Tuning a nanobody against a response regulator domain

The starting design is a 115-residue nanobody modelled against a largely helical face of its target, a response regulatory domain-containing protein from Pseudomonadota.

Target sequence: MGQRNAYARQVVLVVEDDPLLRMMAVDLVEDAGFDAVEACGADEAMEILDSRQDIDVLFTDVDMPGSMNGVGLANWARRANTPLGIVVTSGHHNPSEEVLPERSVFFPKPYDFTKVVDTLRLMTV

Starting nanobody: QLQLVESGGGLVQAGGSMRLSCAASRNIFFPYMGWHRQAPGKQRELVAKIRGTRTKYADSVKGRFTISRDNTKNTVYLQMNSLKVEDTAVYYCAAADFFTMESYWGQGTQVTVSS

Structure prediction before any mutation:
Amino acid sequence: MGQRNAYARQVVLVVEDDPLLRMMAVDLVEDAGFDAVEACGADEAMEILDSRQDIDVLFTDVDMPGSMNGVGLANWARRANTPLGIVVTSGHHNPSEEVLPERSVFFPKPYDFTKVVDTLRLMTV
Amino acid sequence: QLQLVESGGGLVQAGGSMRLSCAASRNIFFPYMGWHRQAPGKQRELVAKIRGTRTKYADSVKGRFTISRDNTKNTVYLQMNSLKVEDTAVYYCAAADFFTMESYWGQGTQVTVSS
């Protein structure tokens, strides 16, 4: 684990199927000082995670069409990559405790983006 | 149900100017508003976006187009100057709020630039 005084740019994989929401999420992540990689769904996200070793955090929305949703993706990613940070967001009214993998952080909407950024920074130490 | 309604499109000569407007049917604030366009046979692409005081433009329109918004009317504008034939496309208004998971597209307005 690298030391914080010579910070490498941390890489966040943003997974969101809506192109406008994905664009905004990428902007927010980049404004916070991270590099962003984007995927439009779980299948593309899995391909990226399989092919790249430099992804530090998975930042995914729950509600996505395809072979699995964001909770499914988060559980798959945890099994495939133990050190990966995982942040999950949803418009659902309750924080999900139902099957999120260990060491994931859940943000129900609406949320304070400052807290999301703080979480992303802690995960990338 | 919220709707985004574009206006101001039409036919214009190359070198001319045109202003597009987009109004939301309800007075709901969106952190992101923007303009996208789709030319025949091409994918829809970002033209300009605004979030707070931050603006970003596609390279092909930088210096010629200006995005602005009136938060009191929940309206976004695209001022297009020095128009080129290559700017011919359907222009779509977009609005989004990642924190509430809301996103909307307008119906689109045709802009045709003739030589």
């Amino acid at each position: 684990m690298g030391q914080r005084n010579a910070y490498a740019r941390q890489v966040v994989l943003v997974v969101e199927d809506d192109p406008l929401l994905r664009m905004m999420a990428v902007d927010l992540v980049e404004d916070a000082g991270f590099d962003a990689v984007e995927a439009c769904g779980a299948d593309e996200a899995m391909e990226i995670l399989d092919s790249r070793q430099d992804i530090d955090v998975l930042f995914t929305d729950v509600d996505m069409p395809g072979s699995m949703n964001g909770v499914g993706l988060a559980n798959w990613a945890r099994r495939a990559n133990t050190p990966l940070g995982i942040v999950v967001t949803s418009g659902h009214h309750n924080p999900s405790e139902e099957v999120l993998p260990e060491r994931s952080v859940f943000f129900p909407k609406p949320y304070d983006f400052t807290k999301v950024v703080d979480t992303l920074r802690l995960m990338t130490v | 149900q919220l709707q985004l309604v574009e206006s101001g499109g039409g036919l214009v000569q190359a070198g001319g100017s045109m202003r597009l407007s987009c109004a939301a049917s309800r007075n709901i604030f969106f952190p992101y508003m923007g303009w996208h366009r789709q030319a025949p046979g091409k994918q829809r692409e970002l033209v300009a976006k605004i979030r707070g005081t931050r603006t970003k433009y596609a390279d092909s329109v930088k210096g010629r187009f200006t995005i602005s918004r009136d938060n009191t009317k929940n309206t976004v504008y695209l001022q297009m100057n020095s128009l080129k034939v290559e700017d011919t496309a359907v222009y779509y208004c977009a609005a989004a709020d990642f924190f509430t998971m809301e996103s909307y597209w307008g119906q689109g307005t045709q802009v045709t630039v003739s030589s």

The structures, and every call on whether binding rises, falls or holds, are computed rather than measured. Numbering runs sequentially along each chain, not by an antibody scheme.

The nanobody's CDR3 loop covers a hydrophobic patch: A94 and A96 rest on target L20, while F98 and F99 reach target M24 and Y111. Y32 in CDR1 lies across target M23 and M24. From CDR2, K49 forms a salt bridge with target D27, and R51 and R54 pair with target D31. Each round mutates the best design so far, called the reference.

Keep, cut or indifferent: what is the call on A94M/F99L/M101L? Cut; predicted binding worsens. The pose shifts, and within CDR3, M94 moves from target L20 to M23, while L101 trades target L21 and K109 for M24. L99 keeps target F113 but loses M24, L28 and Y111. Thinner cover of the patch may be the cost.

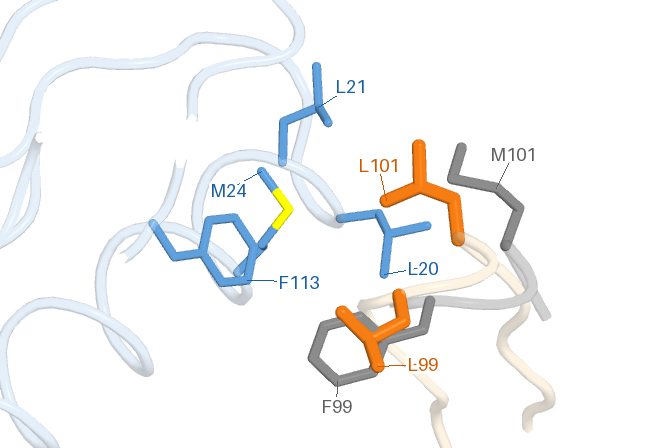
F99L/M101L near target L21, M24 and F113, with old side chains gray, new ones orange and target residues blue. Each close-up shows one of several predicted models, with close polar atoms joined by dashes; the text counts only contacts that most of the models share.

How does R54F/A94P/D97Y affect affinity? Predicted affinity drops sharply. The variant has no reliable placement, so explanations are inferences. Phenylalanine cannot keep R54's salt bridge to target D31, and proline may distort the binder's backbone beside target L20.

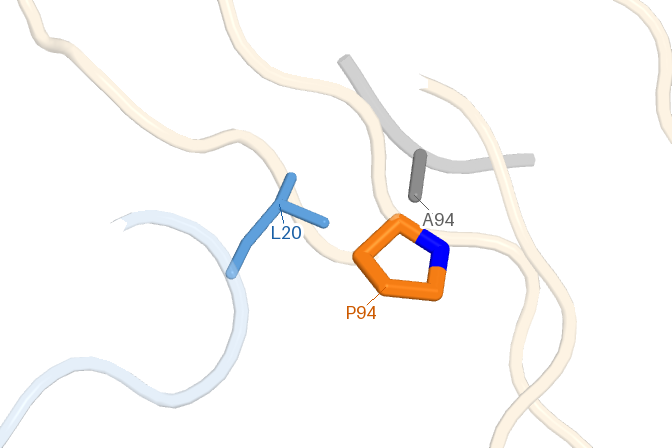
A94P beside target L20.

Could D97Y/E102D/S103D give a tighter hold? No, the modelled hold is far looser, with no settled pose. Binder D97 and E102 only graze the target, but S103 hydrogen-bonds to target D18, and an aspartate there could set two negative charges against each other.

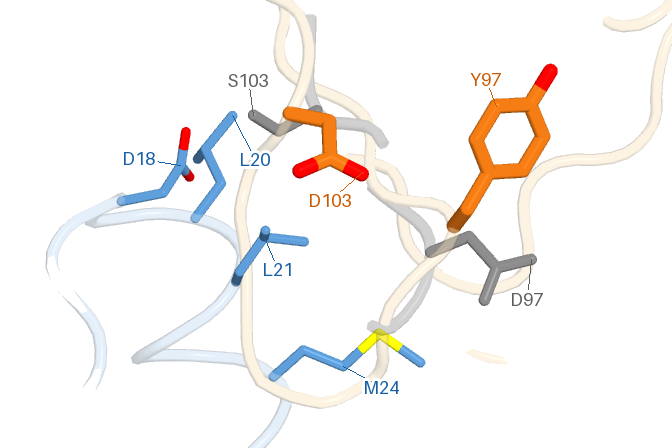
D97Y/S103D with target D18, L20, L21 and M24.

Is R54Y/A96W/F98Y a downgrade from the reference? Yes, a large predicted downgrade that leaves the docking uncertain. Tryptophan may be too big for A96's place against target L20. The mutations also remove a charge facing target D31 and add a hydroxyl to a ring lying among hydrophobic residues.

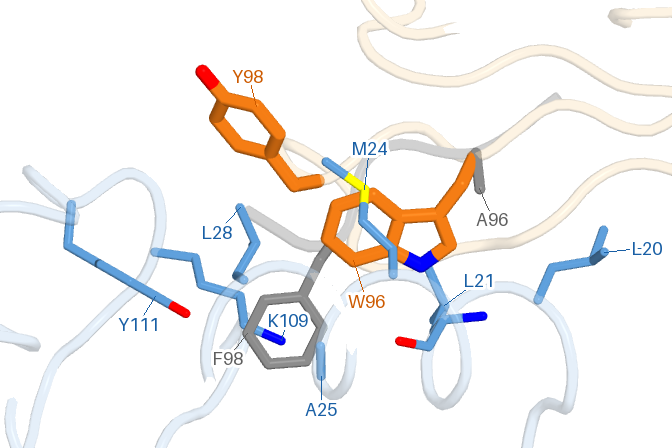
A96W/F98Y with target L20, L21, M24 and Y111.

Up, down or flat: binding after Y32A/R51N/A96S? Far down, by prediction, and no convincing complex forms. Likely costs include losing the ring over target M23 and M24, losing a salt bridge to target D31, and putting a polar group against target L20.

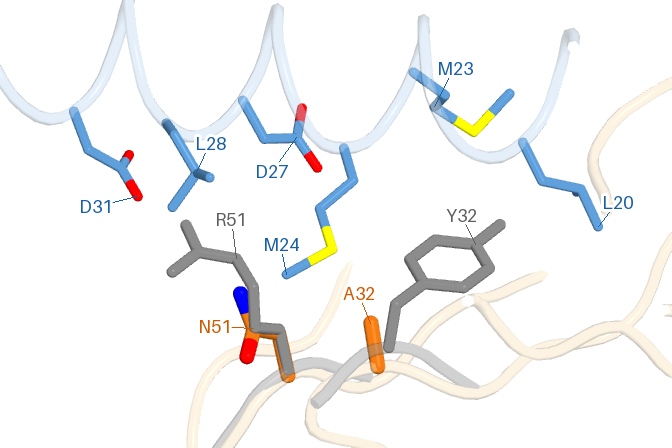
Y32A/R51N with target M23, M24, D27 and D31.

Would F98R/M101Q/S103T be expected to raise or lower binding? Raise it, and by a lot, so this becomes the reference. In a shifted pose, R98 lies against target F113, away from the phenylalanine's old site. Q101 trades methionine's contacts with target L21 and K109 for P110 and Y111, hydrogen-bonding to the latter's backbone. T103 keeps the hydrogen bond to target D18, and binder Y32 gains one to target D27. These new bonds may outweigh the salt bridges that binder K49 and R51 lose, though no single mutation can take the credit.

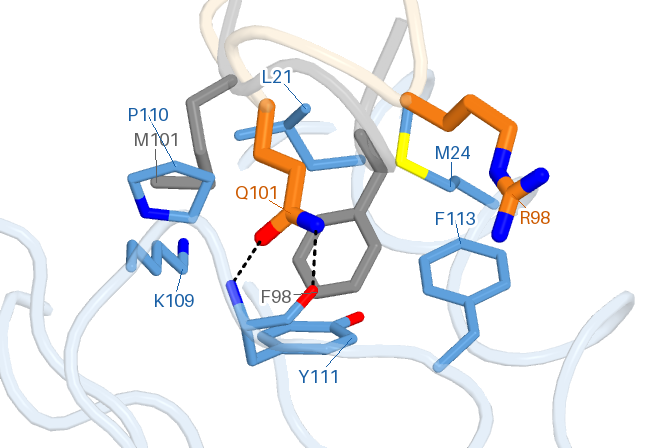
F98R/M101Q with target P110, Y111 and F113.

Is Y32I/R54E/T100D one to keep or cut? Cut; computed binding is much worse, and the pose is unresolved. Isoleucine cannot make Y32's hydrogen bond to target D27, and E54 may be repelled by target D27 and E30.

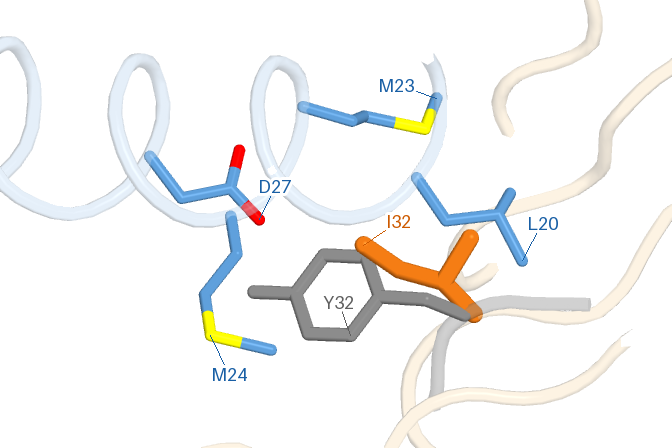
Y32I with target M23, M24 and D27.

What does Y32K/I50M/Q101F do to affinity? Modelled affinity falls steeply, with no dependable structure to inspect. Binder I50 hardly meets the target, so likelier causes are the loss of Y32's ring and of the Q101 amide that bonds to target Y111.

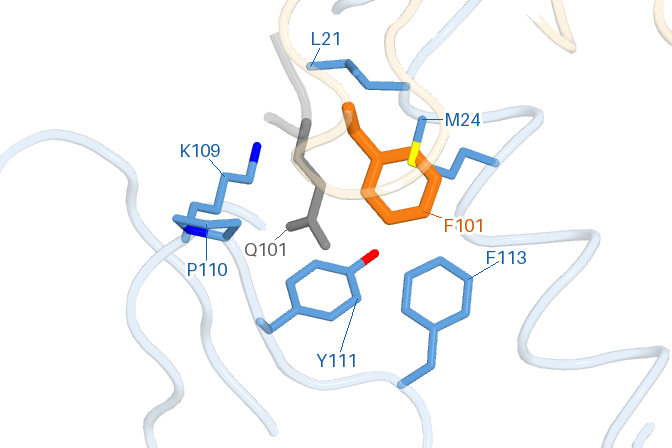
Q101F near target P110, Y111 and F113.

Could Y32L/R98F/T103S tighten the grip? No, the predicted grip is much looser. L32 still touches target M23, M24 and D27, but without the hydrogen bond. The two reversions do not restore all their starting contacts: F98 meets target M24 and F113, and S103 rests on target L20 with no bond to D18. The missing polar contacts may matter.

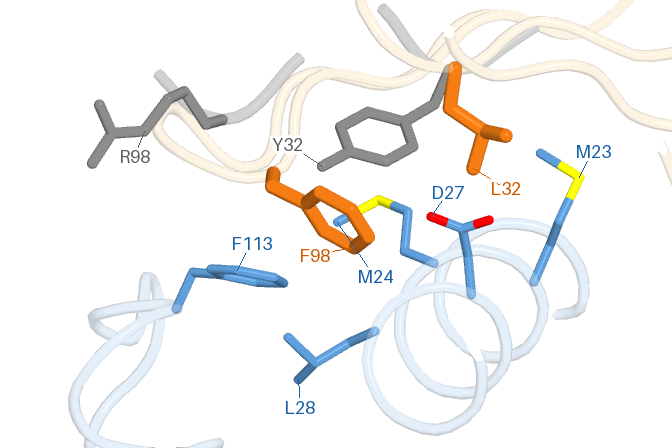
Y32L/R98F with target M23, M24, D27 and F113.

Should Y32V/A94I/A96W count as a downgrade? Yes, a severe one in the prediction, with no clear binding position. Two bulky side chains replace alanines facing target L20 and may crowd it, while valine has less reach than Y32.

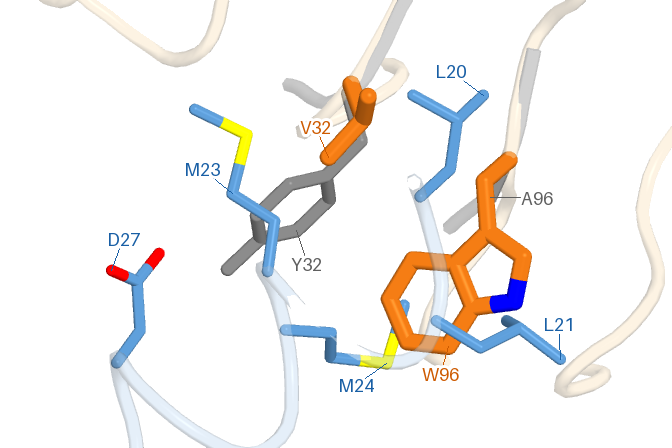
Y32V/A96W with target L20, M23, M24 and D27.

Is binding up, down or flat after M33R/A95W/Q101I? Well down, as computed, and the placement is unreliable. Isoleucine gives up the hydrogen bond to target Y111. Binder M33 and A95 only brush target L20, so their large replacements may instead disturb the nanobody's own fold.

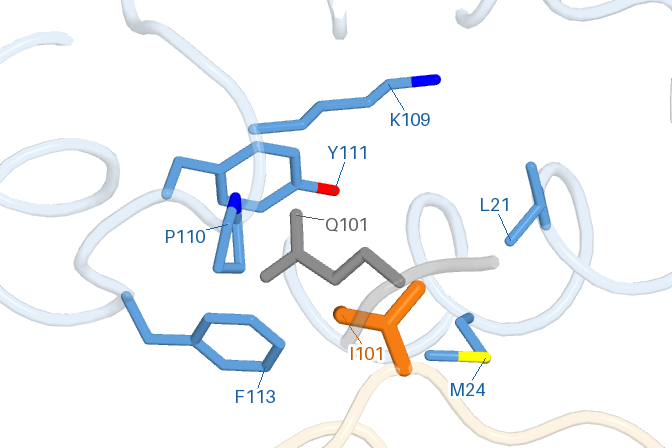
Q101I near target P110, Y111 and F113.

Should we expect P31L/D97N/Q101W to raise or lower binding? Lower it, most likely by a wide margin. Binder positions 31 and 97 stay peripheral. W101 spreads over target L21, M24 and the stretch from K109 to F113, but the pose shifts and the backbone hydrogen bond disappears. Broader packing apparently does not make up for that.

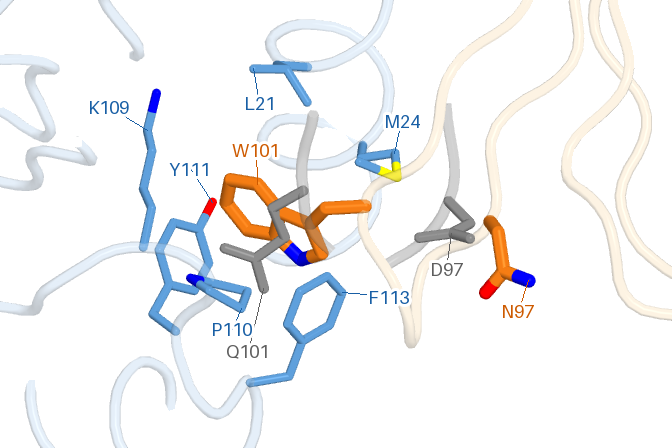
D97N/Q101W with target L21, M24, P110 and Y111.

What is the call on P31L/Y32L/F99L: keep, cut or indifferent? Indifferent; predicted binding is about level, and the reference stays. L31 and L99 make no lasting contact, and L32 preserves tyrosine's packing without its hydrogen bond. As the pose shifts, binder K49 leaves target P19 and pairs with target E30, perhaps compensating.

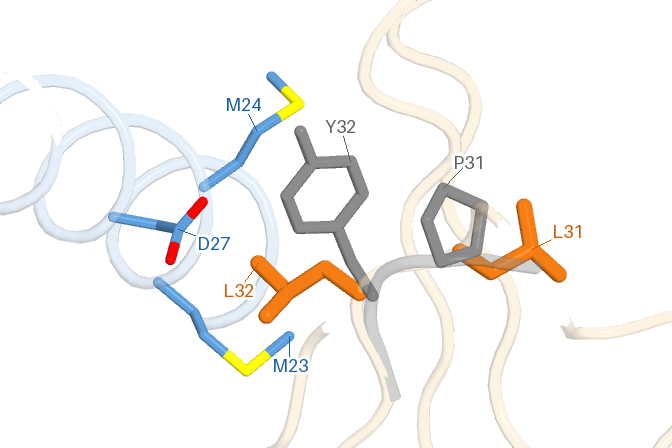
P31L/Y32L with target M23, M24 and D27.

What is the effect of Y32L/D97N/Q101N on affinity? Computed affinity decreases. L32 loses touch with target M24, and N97 stays marginal. N101 has glutamine's amide on a chain one carbon shorter, and it no longer bonds to target Y111, which suggests that reach matters.

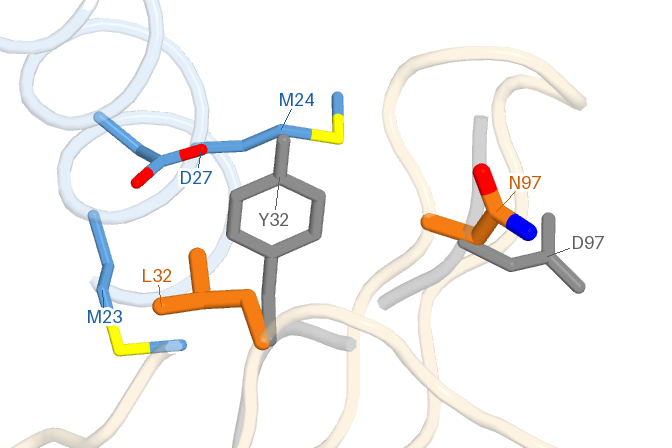
Y32L/D97N with target M23, M24 and D27.

Could P31L/Y32L/A96V hold the target more tightly? Yes, the predicted hold is tighter, and this becomes the reference. V96 keeps alanine's contact with target L20 and adds M24, plausibly filling spare room. L32 packs as tyrosine did, L31 stays clear, and binder K49 again pairs with target E30. The level result for P31L/Y32L/F99L points toward valine as the source of the gain, although that variant also differs at position 99.

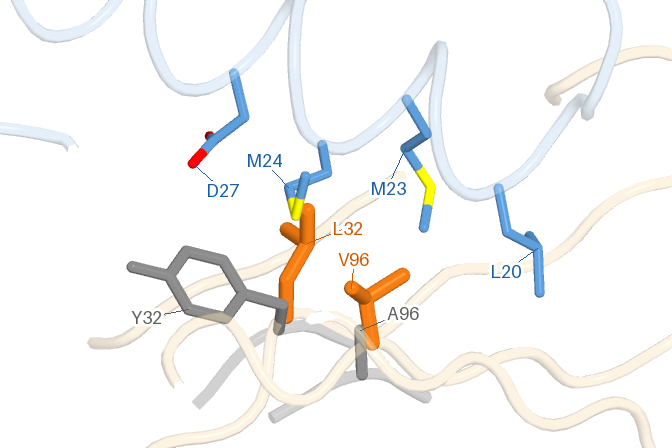
Y32L/A96V with target L20, M23, M24 and D27.

Is A94R/A95R/R98S a step down from the reference? Yes, a big predicted step down, without a trustworthy pose. Two long, charged side chains probably fit poorly near hydrophobic target L20, and serine looks too short to replace R98 against target F113.

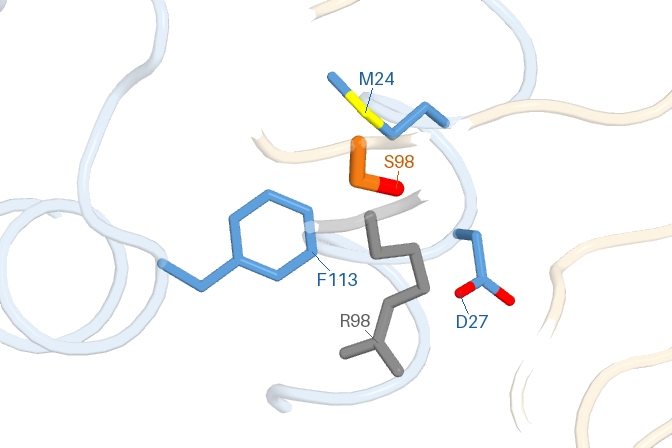
R98S with target M24, D27 and F113.

Up, down or flat for R51G/R98Y/Y104S? Modelled binding goes down. Y98 keeps the contact with target F113 and adds a hydrogen bond to target D27, while binder position 104 stays marginal. But glycine erases R51's salt bridges to target D27 and D31, and binder K49 loses its bridge to target E30, which probably outweighs the gain.

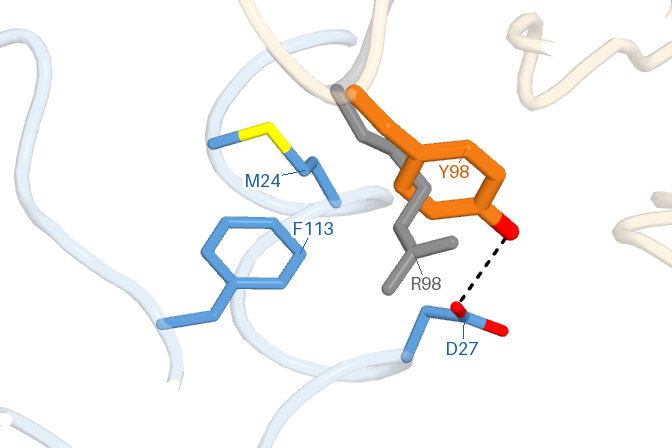
R98Y with target M24, D27 and F113.

The best design overall carries P31L/Y32L/A96V/F98R/M101Q/S103T. It is predicted to bind far better than the start, with a confidently modelled interface.

Final nanobody: QLQLVESGGGLVQAGGSMRLSCAASRNIFFLLMGWHRQAPGKQRELVAKIRGTRTKYADSVKGRFTISRDNTKNTVYLQMNSLKVEDTAVYYCAAVDRFTQETYWGQGTQVTVSS

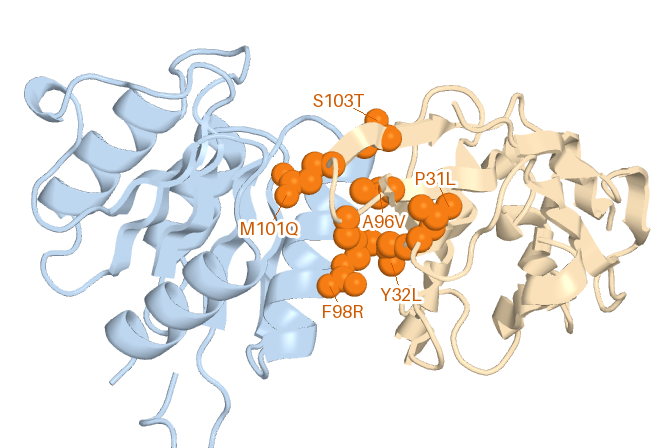
The final complex, with the target pale blue, the binder pale orange and side chains that differ from the start as orange spheres.

Every round changes three residues, so lessons about single positions remain inferences. The predictions favor modest hydrophobic side chains over target L20, M23 and M24: alanine at binder position 94, valine at 96 and leucine or tyrosine at 32, supported by framework H36, L46 and W105. Beside this core, they favor glutamine at 101 to reach the backbone of target Y111, arginine at 98 against target F113, and threonine at 103 by target L20 and L21. The target's acidic D27, E30 and D31 suit a positive CDR2, with K49, R51, R54 and K56.

The predictions argue against bulky residues at binder positions 94 to 96, against stripping positive charge from CDR2, and against adding acids opposite the target's own. They also favor keeping Q101, since every variant that replaces it fares worse, even one in which the new side chain touches more of the target.